Student: Which surface does the binder cover on this target, a Paenibacillus protein with a tyrosine-specific phosphatase domain?

Target: MKTLLDFSFKSGTGHPSDDEYKIGITQVTDQLFLGGEEDVSEVFPQVQVWVDLRSEGAWNRIVEIPSHITYIRIPINDGDAARADQVFSKAKDIIELSLTAGEKVVLSCQAGISRSVVVAWWILAKQLCDAEKAWSILKLKRPAIEPDEAFFTFISQNILSIQAHKTTIST

Starting binder: MFDFTGKDKEMTVTVNGVPVNVGDAVQTREDAEYLLEFFRYVRAYVAEHGEDIQLTQDDKEELYEEFEAEYEARQ

Structure prediction before any mutation:
Amino acid sequence: MKTLLDFSFKSGTGHPSDDEYKIGITQVTDQLFLGGEEDVSEVFPQVQVWVDLRSEGAWNRIVEIPSHITYIRIPINDGDAARADQVFSKAKDIIELSLTAGEKVVLSCQAGISRSVVVAWWILAKQLCDAEKAWSILKLKRPAIEPDEAFFTFISQNILSIQAHKTTIST
Amino acid sequence: MFDFTGKDKEMTVTVNGVPVNVGDAVQTREDAEYLLEFFRYVRAYVAEHGEDIQLTQDDKEELYEEFEAEYEARQ
Repeated sequence: MKTLLDFSFKSGTGHPSDDEYKIGITQVTDQLFLGGEEDVSEVFPQVQVWVDLRSEGAWNRIVEIPSHITYIRIPINDGDAARADQVFSKAKDIIELSLTAGEKVVLSCQAGISRSVVVAWWILAKQLCDAEKAWSILKLKRPAIEPDEAFFTFISQNILSIQAHKTTIST
Repeated sequence: MFDFTGKDKEMTVTVNGVPVNVGDAVQTREDAEYLLEFFRYVRAYVAEHGEDIQLTQDDKEELYEEFEAEYEARQ
């Protein structure tokens, strides 16, 4: 089956320029923000929940979290496909439940280009029932995104299948 | 009951400087919903009683018991 992964992962640049890393936080929807660790504080006044997928760094950084924020750390190493099912499913469920409750969420990993992007793509694809459109929106809003290829099987099985089911069932 | 151990691979939740290791407690979507509701309850309590509040062990136990009773009453 032709997949968005062939198109998305053949860009070949590997890493964005330093200027592309400085785009800050990306607003994916009215309720969902996506970015890197250095940028999440930009939206603290707007959000109630912060989901952080970083496995790196010490948790002493969390001592400066505003009191109105529920900080949820669900750690995974970048490219750790063995833990993708567990970690990304928990993150997706927590974020979706928060959005349904009317809360705004910031989702992050270290750079906001791989781990958190997989989860954001999954959520948006489910909301739109269209994985290809979800990717196009994310890539337009945050050009630096480039999920690690180790997550390719997870993306194909869980995200790209959404579009396949929609096409098959709706017709 | 709730505890912070600093494990790198375990899921943790922090509200107003109260880190809790929730490790294996979140297995299902219903577990996640329960977790989120509890920490909304804690967040509301902190907002009502001042952001500088220090929760004693008795306070934490009382908050958890109150939340549990209220949650079960809604089911």

Tutor: It covers the target's strand from T70 to I74, the helix face bearing D93, I94 and L97, and nearby loops carrying W59 and E103. A binder strand pairs with the target's strand, and the binder's first helix lies alongside. All structures and effects on binding here are computed, and none is measured.

Student: The first round mutates the binder with E10→M + V15→Y + R29→V. Is that better, worse or a tie?

Tutor: Worse, by prediction. Binder V29 still touches target D93 and L97 but cannot form arginine's salt bridges to D93 and E96. Binder Y15 loses valine's contact with target T70, while position 10 stays peripheral. The lost charge pairs may matter, but no mutation is isolated.

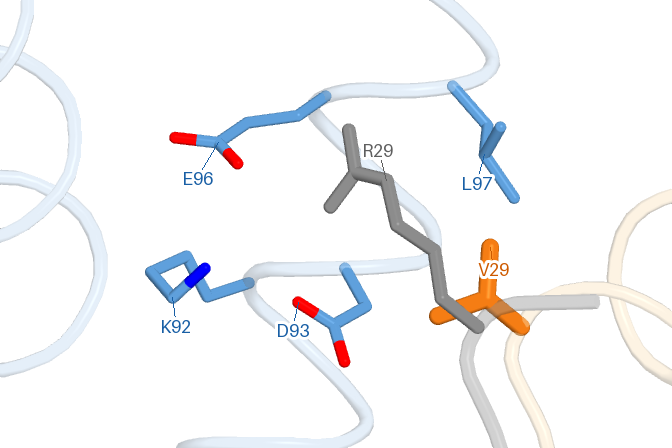
R29→V beside target K92, D93, E96 and L97, with the old side chain gray, the new one orange and target residues blue. Only one of the repeated predictions is pictured each time, with dashes for its possible hydrogen bonds; the description keeps to bonds found in a majority of the models.

Student: Does the binder bind better with R40→M?

Tutor: No, it is predicted to be far worse, and the model cannot place it reliably. R40, on the binder's first helix, forms a salt bridge with target E103. Methionine is long but uncharged, which suggests the charge pairing matters.

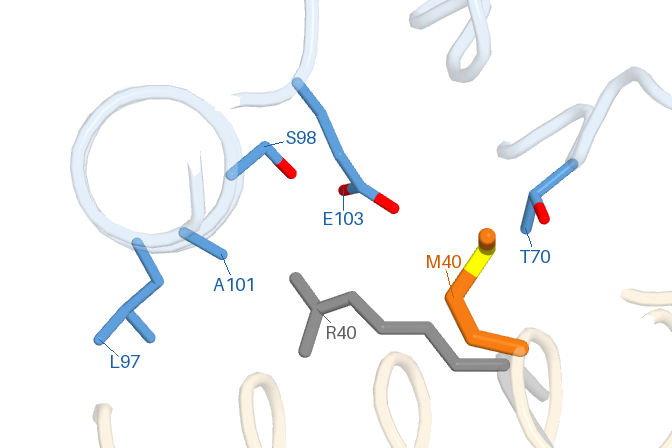
R40→M laid onto the earlier pose, near target L97, S98, A101 and E103.

Student: Is T14→L + A32→W + R40→H stronger or weaker than the running best?

Tutor: Far weaker in the prediction, with no dependable placement. Binder T14 lay against target Y71, and A32 just grazed target I94 and L97. Tryptophan may crowd that spot, and histidine is a short, mostly neutral partner for target E103, but their effects cannot be separated.

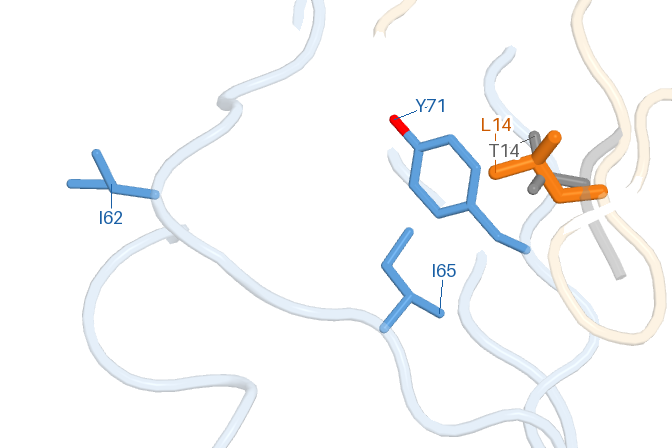
T14→L near target I62, I65 and Y71.

Student: How would you tag R43→E?

Tutor: Worse, as modelled. From the binder's first helix, R43 reaches target H68, hydrogen-bonds to T70 and the Q48 backbone, and pairs with E103. Glutamate keeps only the T70 bond, and several contacts elsewhere loosen. An acid near the target's acidic E103 is probably unwelcome.

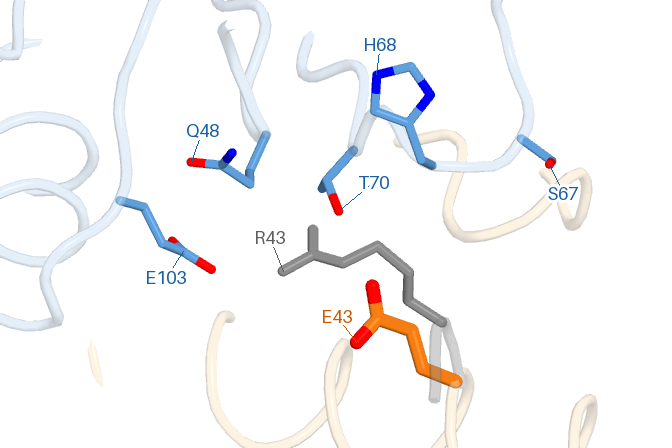
R43→E among target Q48, H68, T70 and E103.

Student: Does R29→P + A32→L + L36→F improve binding?

Tutor: No, the prediction is far worse and leaves the docking uncertain. Proline removes binder R29's salt bridges and may disturb the helix. Binder L36 sat against target I94 and L97, so enlarging both it and A32 could overfill that patch. Any of these could contribute.

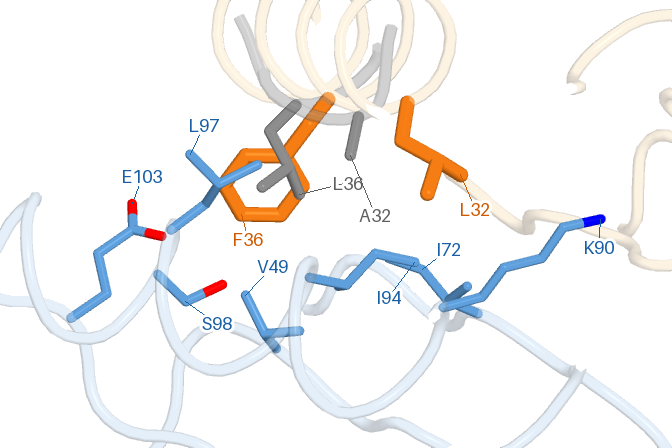
L36→F and A32→L near target I72, I94, L97 and S98.

Student: Stronger or weaker with G6→S + R29→F + R40→K?

Tutor: Much weaker, the model predicts, without settling on a pose. Binder G6 had no lasting contact, but both arginines paired with target acids. Phenylalanine cannot do that, and lysine keeps the charge with less hydrogen-bonding capacity. Whether lysine alone would serve remains open.

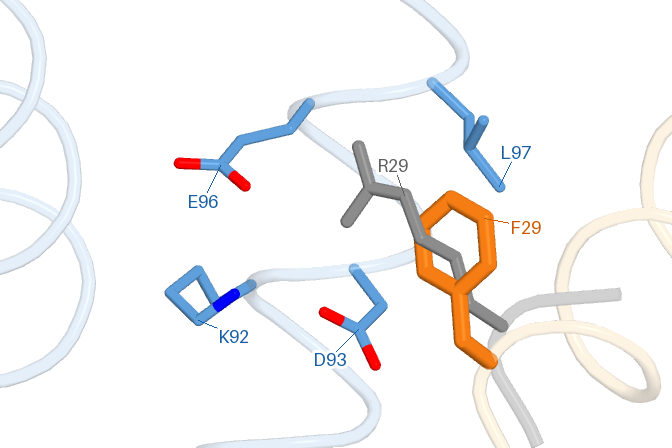
R29→F beside target K92, D93, E96 and L97.

Student: What is the verdict on D8→E?

Tutor: A predicted tie, so D8 stays. This binder loop loses backbone hydrogen bonds from position 8 to target R73 and from K9 to target R83. Those bonds appear dispensable here.

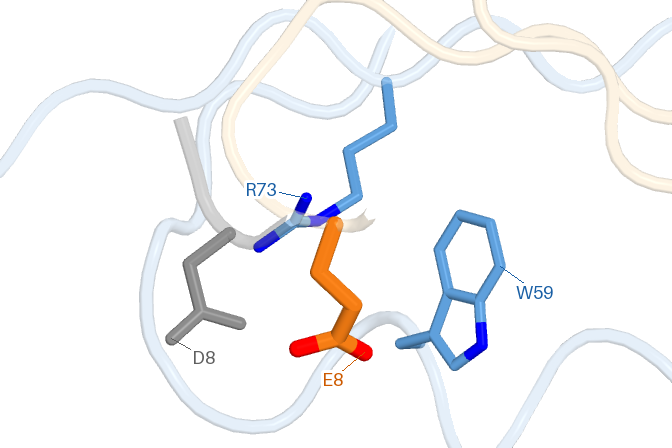
D8→E near target W59 and R73.

Student: Is binding better with E33→V?

Tutor: No, it is predicted to be worse. Both side chains touch target L97, but binder R29 loses its packing against target D93, and K9 its bond to target R83. Valine branches next to the backbone and suits helices poorly, which might unsettle this stretch.

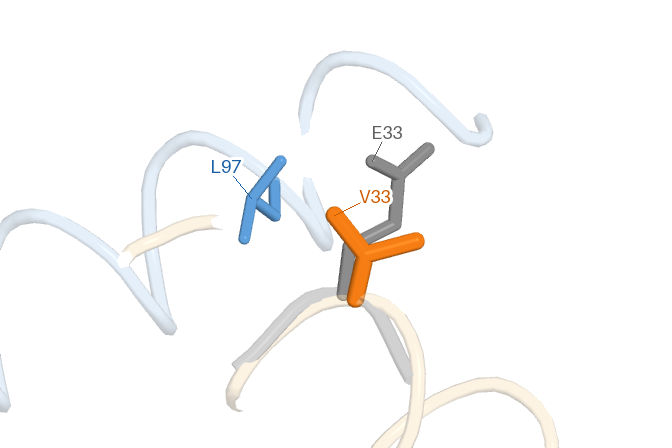
E33→V beside target L97.

Student: Is M11→Y + R29→S + R40→E a stronger binder or a weaker one?

Tutor: A far weaker one by prediction, with no trustworthy pose. Binder M11 nestled against target I74 and I94, where a rigid ring may fit badly. Serine gives up the salt bridges at binder position 29, and E40 would bring an acid toward target E103. The blame cannot be divided.

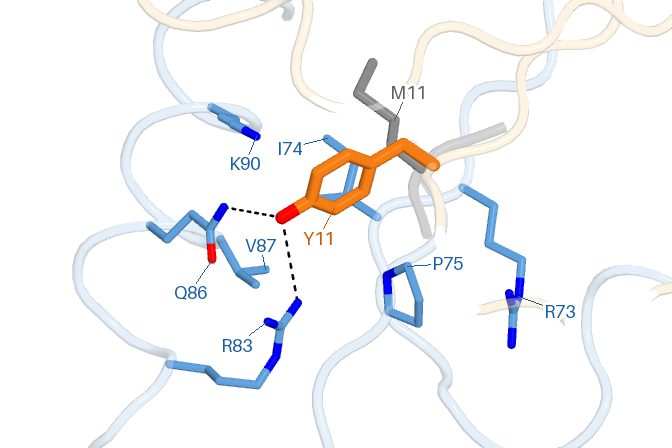
M11→Y near target I74, P75, R83, V87 and K90.

Student: Better, worse or a tie for V15→F?

Tutor: Far better, as predicted, and it becomes the running best. On the binder's strand, valine touched target T70, yet phenylalanine holds no consistent contact. Instead, binder P19 meets target W59, and binder R43 bonds to the target's H68 backbone. The ring may help seat the binder indirectly, but its own contacts do not explain the gain.

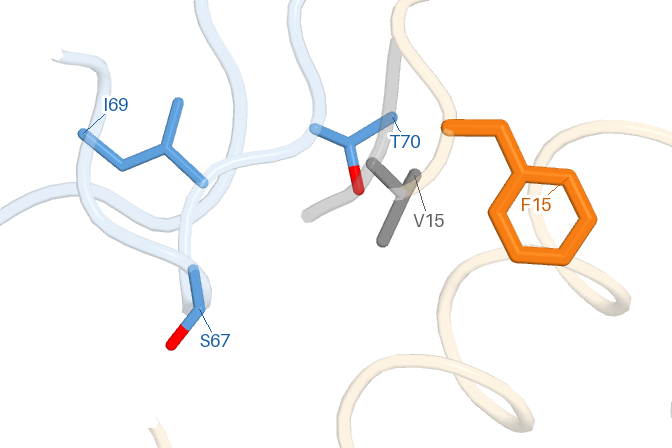
V15→F near target S67, I69 and T70.

Student: With F15 in place, does K7→Y + E10→Y + V13→L bind better?

Tutor: No, far worse in the prediction. Binder position 7 still touches target W59 but loses its backbone bond to R73. Binder L13 keeps valine's contact with target I72, and Y10 remains marginal. The contacts just gained by binder P19 and R43 vanish, so the extra bulk may disturb the seating.

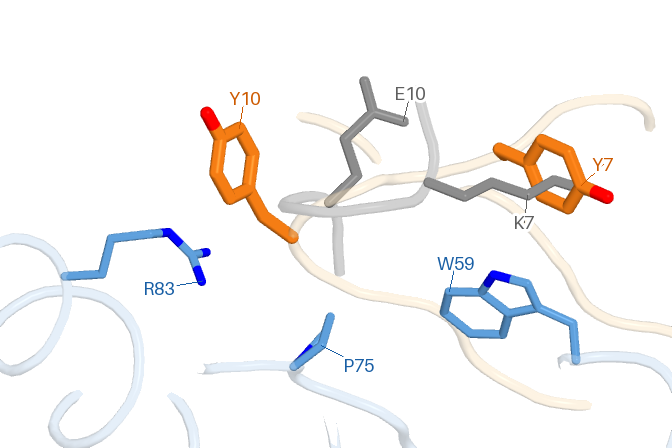
K7→Y and E10→Y near target W59, P75 and R83, with the old binder laid onto the new pose.

Student: Which describes K7→Y + R29→K + F39→M, stronger or weaker?

Tutor: Weaker, computationally. Binder Y7 again lacks the bond to target R73. Binder K29 touches target D93 and L97 but forms no salt bridges, despite its charge. Binder M39 preserves the contact with target T70, while M11 slips off target I72 and I94. No single cause is isolated.

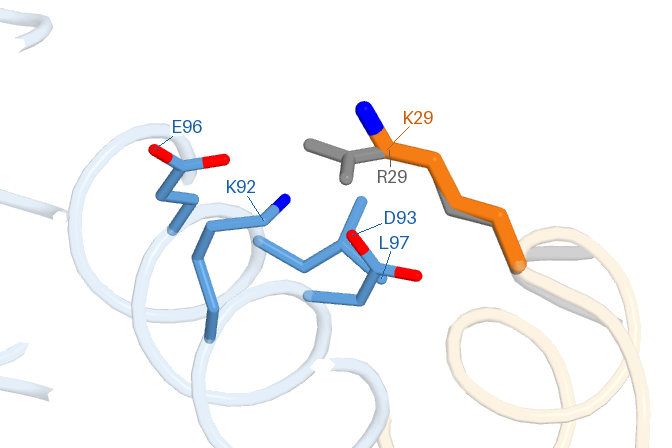
R29→K beside target K92, D93, E96 and L97.

Student: How do you tag F39→Y + R43→Y + V46→F?

Tutor: Far worse by prediction, with the binder's position unresolved. Binder F39 rested on target T70, and V46 only brushed target S67. Tyrosine at 43 cannot reproduce arginine's salt bridge to target E103, and the added bulk may crowd this corner, though neither idea is tested alone.

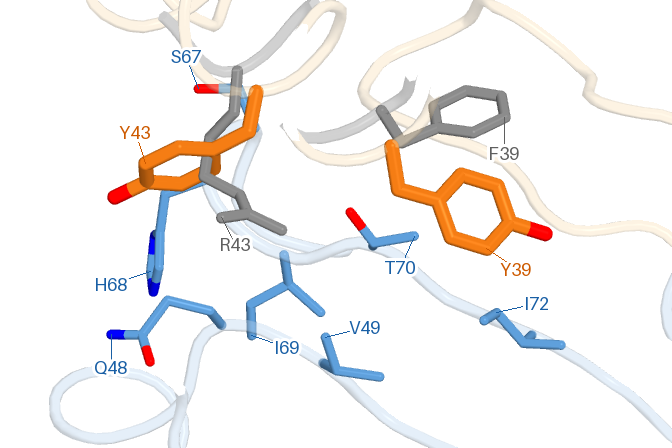
R43→Y and F39→Y laid onto the earlier pose, near target Q48, S67, H68 and T70.

Student: Does T12→S + F39→Y + E51→S help binding?

Tutor: No, it is modelled as worse. Binder S12 retains the strand pairing with target R73 and the contact with W59, and binder Y39 still meets target T70. Binder position 51 loses a faint touch on target S67, and R43 its bond to the target's H68 backbone. Binder F15 even gains contact with target H68, I69 and T70, so the contacts give no clear explanation.

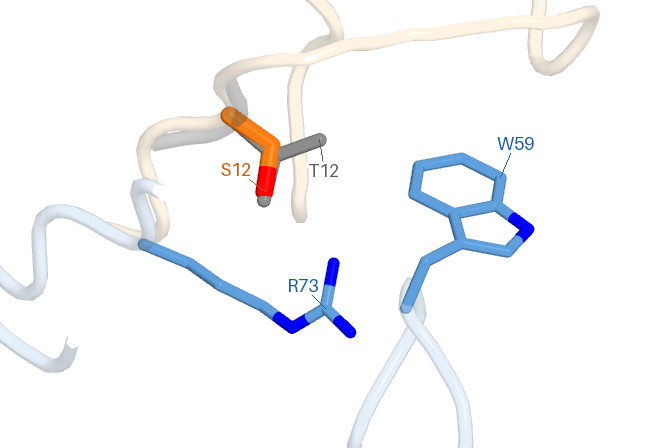
T12→S beside target W59 and R73.

Student: Is E10→G + E33→R + K60→M stronger or weaker than the running best?

Tutor: Stronger, in the prediction, and all three mutations carry forward. Binder G10 still skims target R73 and P75, and binder R33 still touches target L97. Position 60, on the binder's second helix, stays off the interface. The binder resettles, bringing F15 against target H68, I69 and T70, while P19 leaves target W59. Arginine suits helices and might complement the nearby target acids, but it shows no salt bridge, and no mutation earns the credit alone.

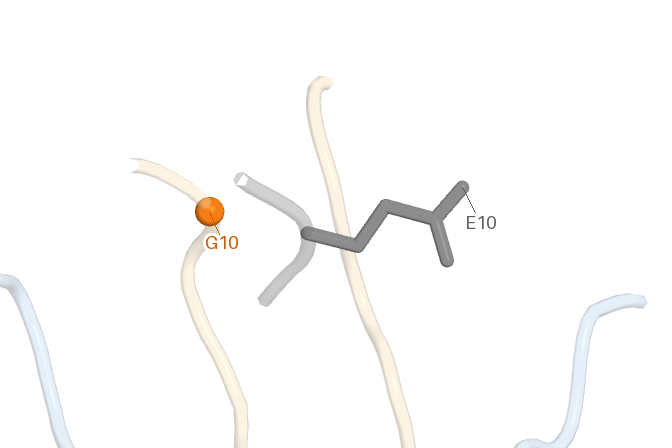
E10→G, with no target residue close enough to be drawn.

Student: Better, worse or a tie with F38→R?

Tutor: Far worse, the model predicts. Neither side chain at this position in the binder's first helix keeps a target contact, yet the binder moves. Phenylalanine may support the binder's own fold, though the interface contacts cannot show that.

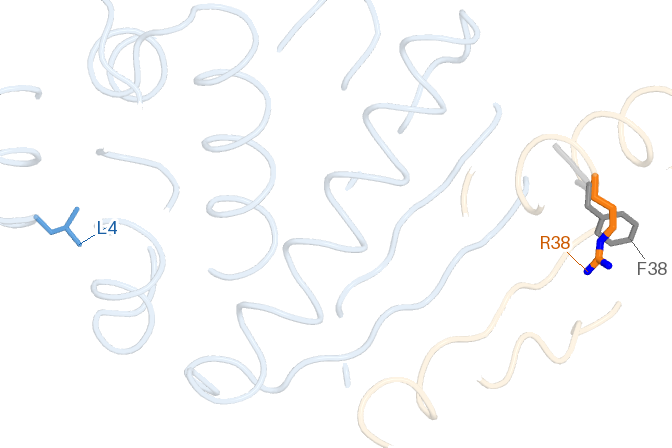
F38→R with target L4.

Student: Does the binder bind better with Y34→A?

Tutor: No, it is predicted to be about the same, so Y34 stays. Neither residue at this binder helix position engages the target consistently. The binder's placement changes, but the ring seems unnecessary for the modelled interaction.

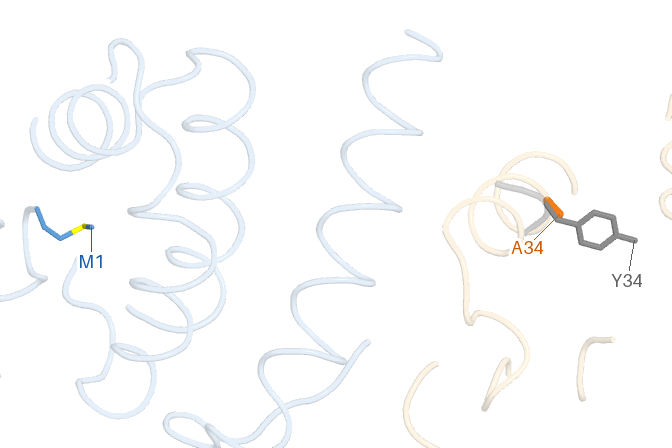
Y34→A with target M1.

Student: Which design comes out best overall?

Tutor: The one carrying E10→G + V15→F + E33→R + K60→M. It has a confidently modelled interface and is predicted to bind far better than the start.

Final binder: MFDFTGKDKGMTVTFNGVPVNVGDAVQTREDARYLLEFFRYVRAYVAEHGEDIQLTQDDMEELYEEFEAEYEARQ

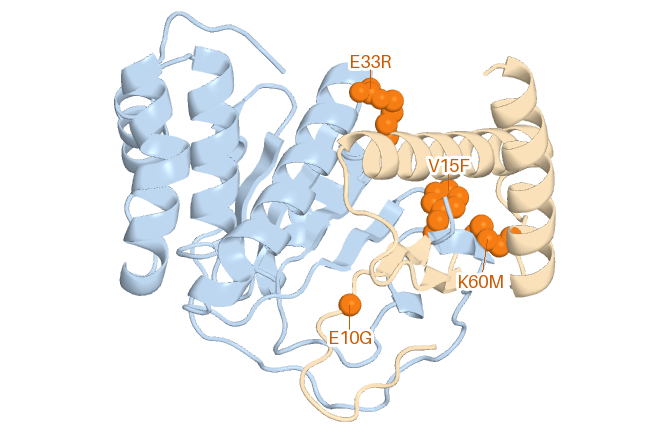
The final complex, with the target pale blue, the binder pale orange and side chains that differ from the start as orange spheres.

Student: So what does this target want from a binder?

Tutor: The predictions favor a strand paired with the target's, with binder T12 and T14 bonding to the backbones of target R73 and Y71. Phenylalanine at binder position 15 is the clearest single gain, and it ends up beside target H68, I69 and T70.

They also favor keeping the hydrophobic contacts: binder M11, V13 and L36 against target I72, I74, I94 and L97, with binder F4 on target W59 and F39 on target T70. Around these sit the binder's arginines, R40 and R43 for target E103, and R29 for target D93 and E96. The evidence for R40 and R43 includes single mutations, while that for R29 comes only from combinations.

The predictions argue against removing those charges, putting valine at binder position 33, or replacing binder F38 with arginine, even though it makes no lasting target contact. Extra bulk at binder positions 11, 13, 32 and 36 also deserves caution, although it appears only alongside other mutations.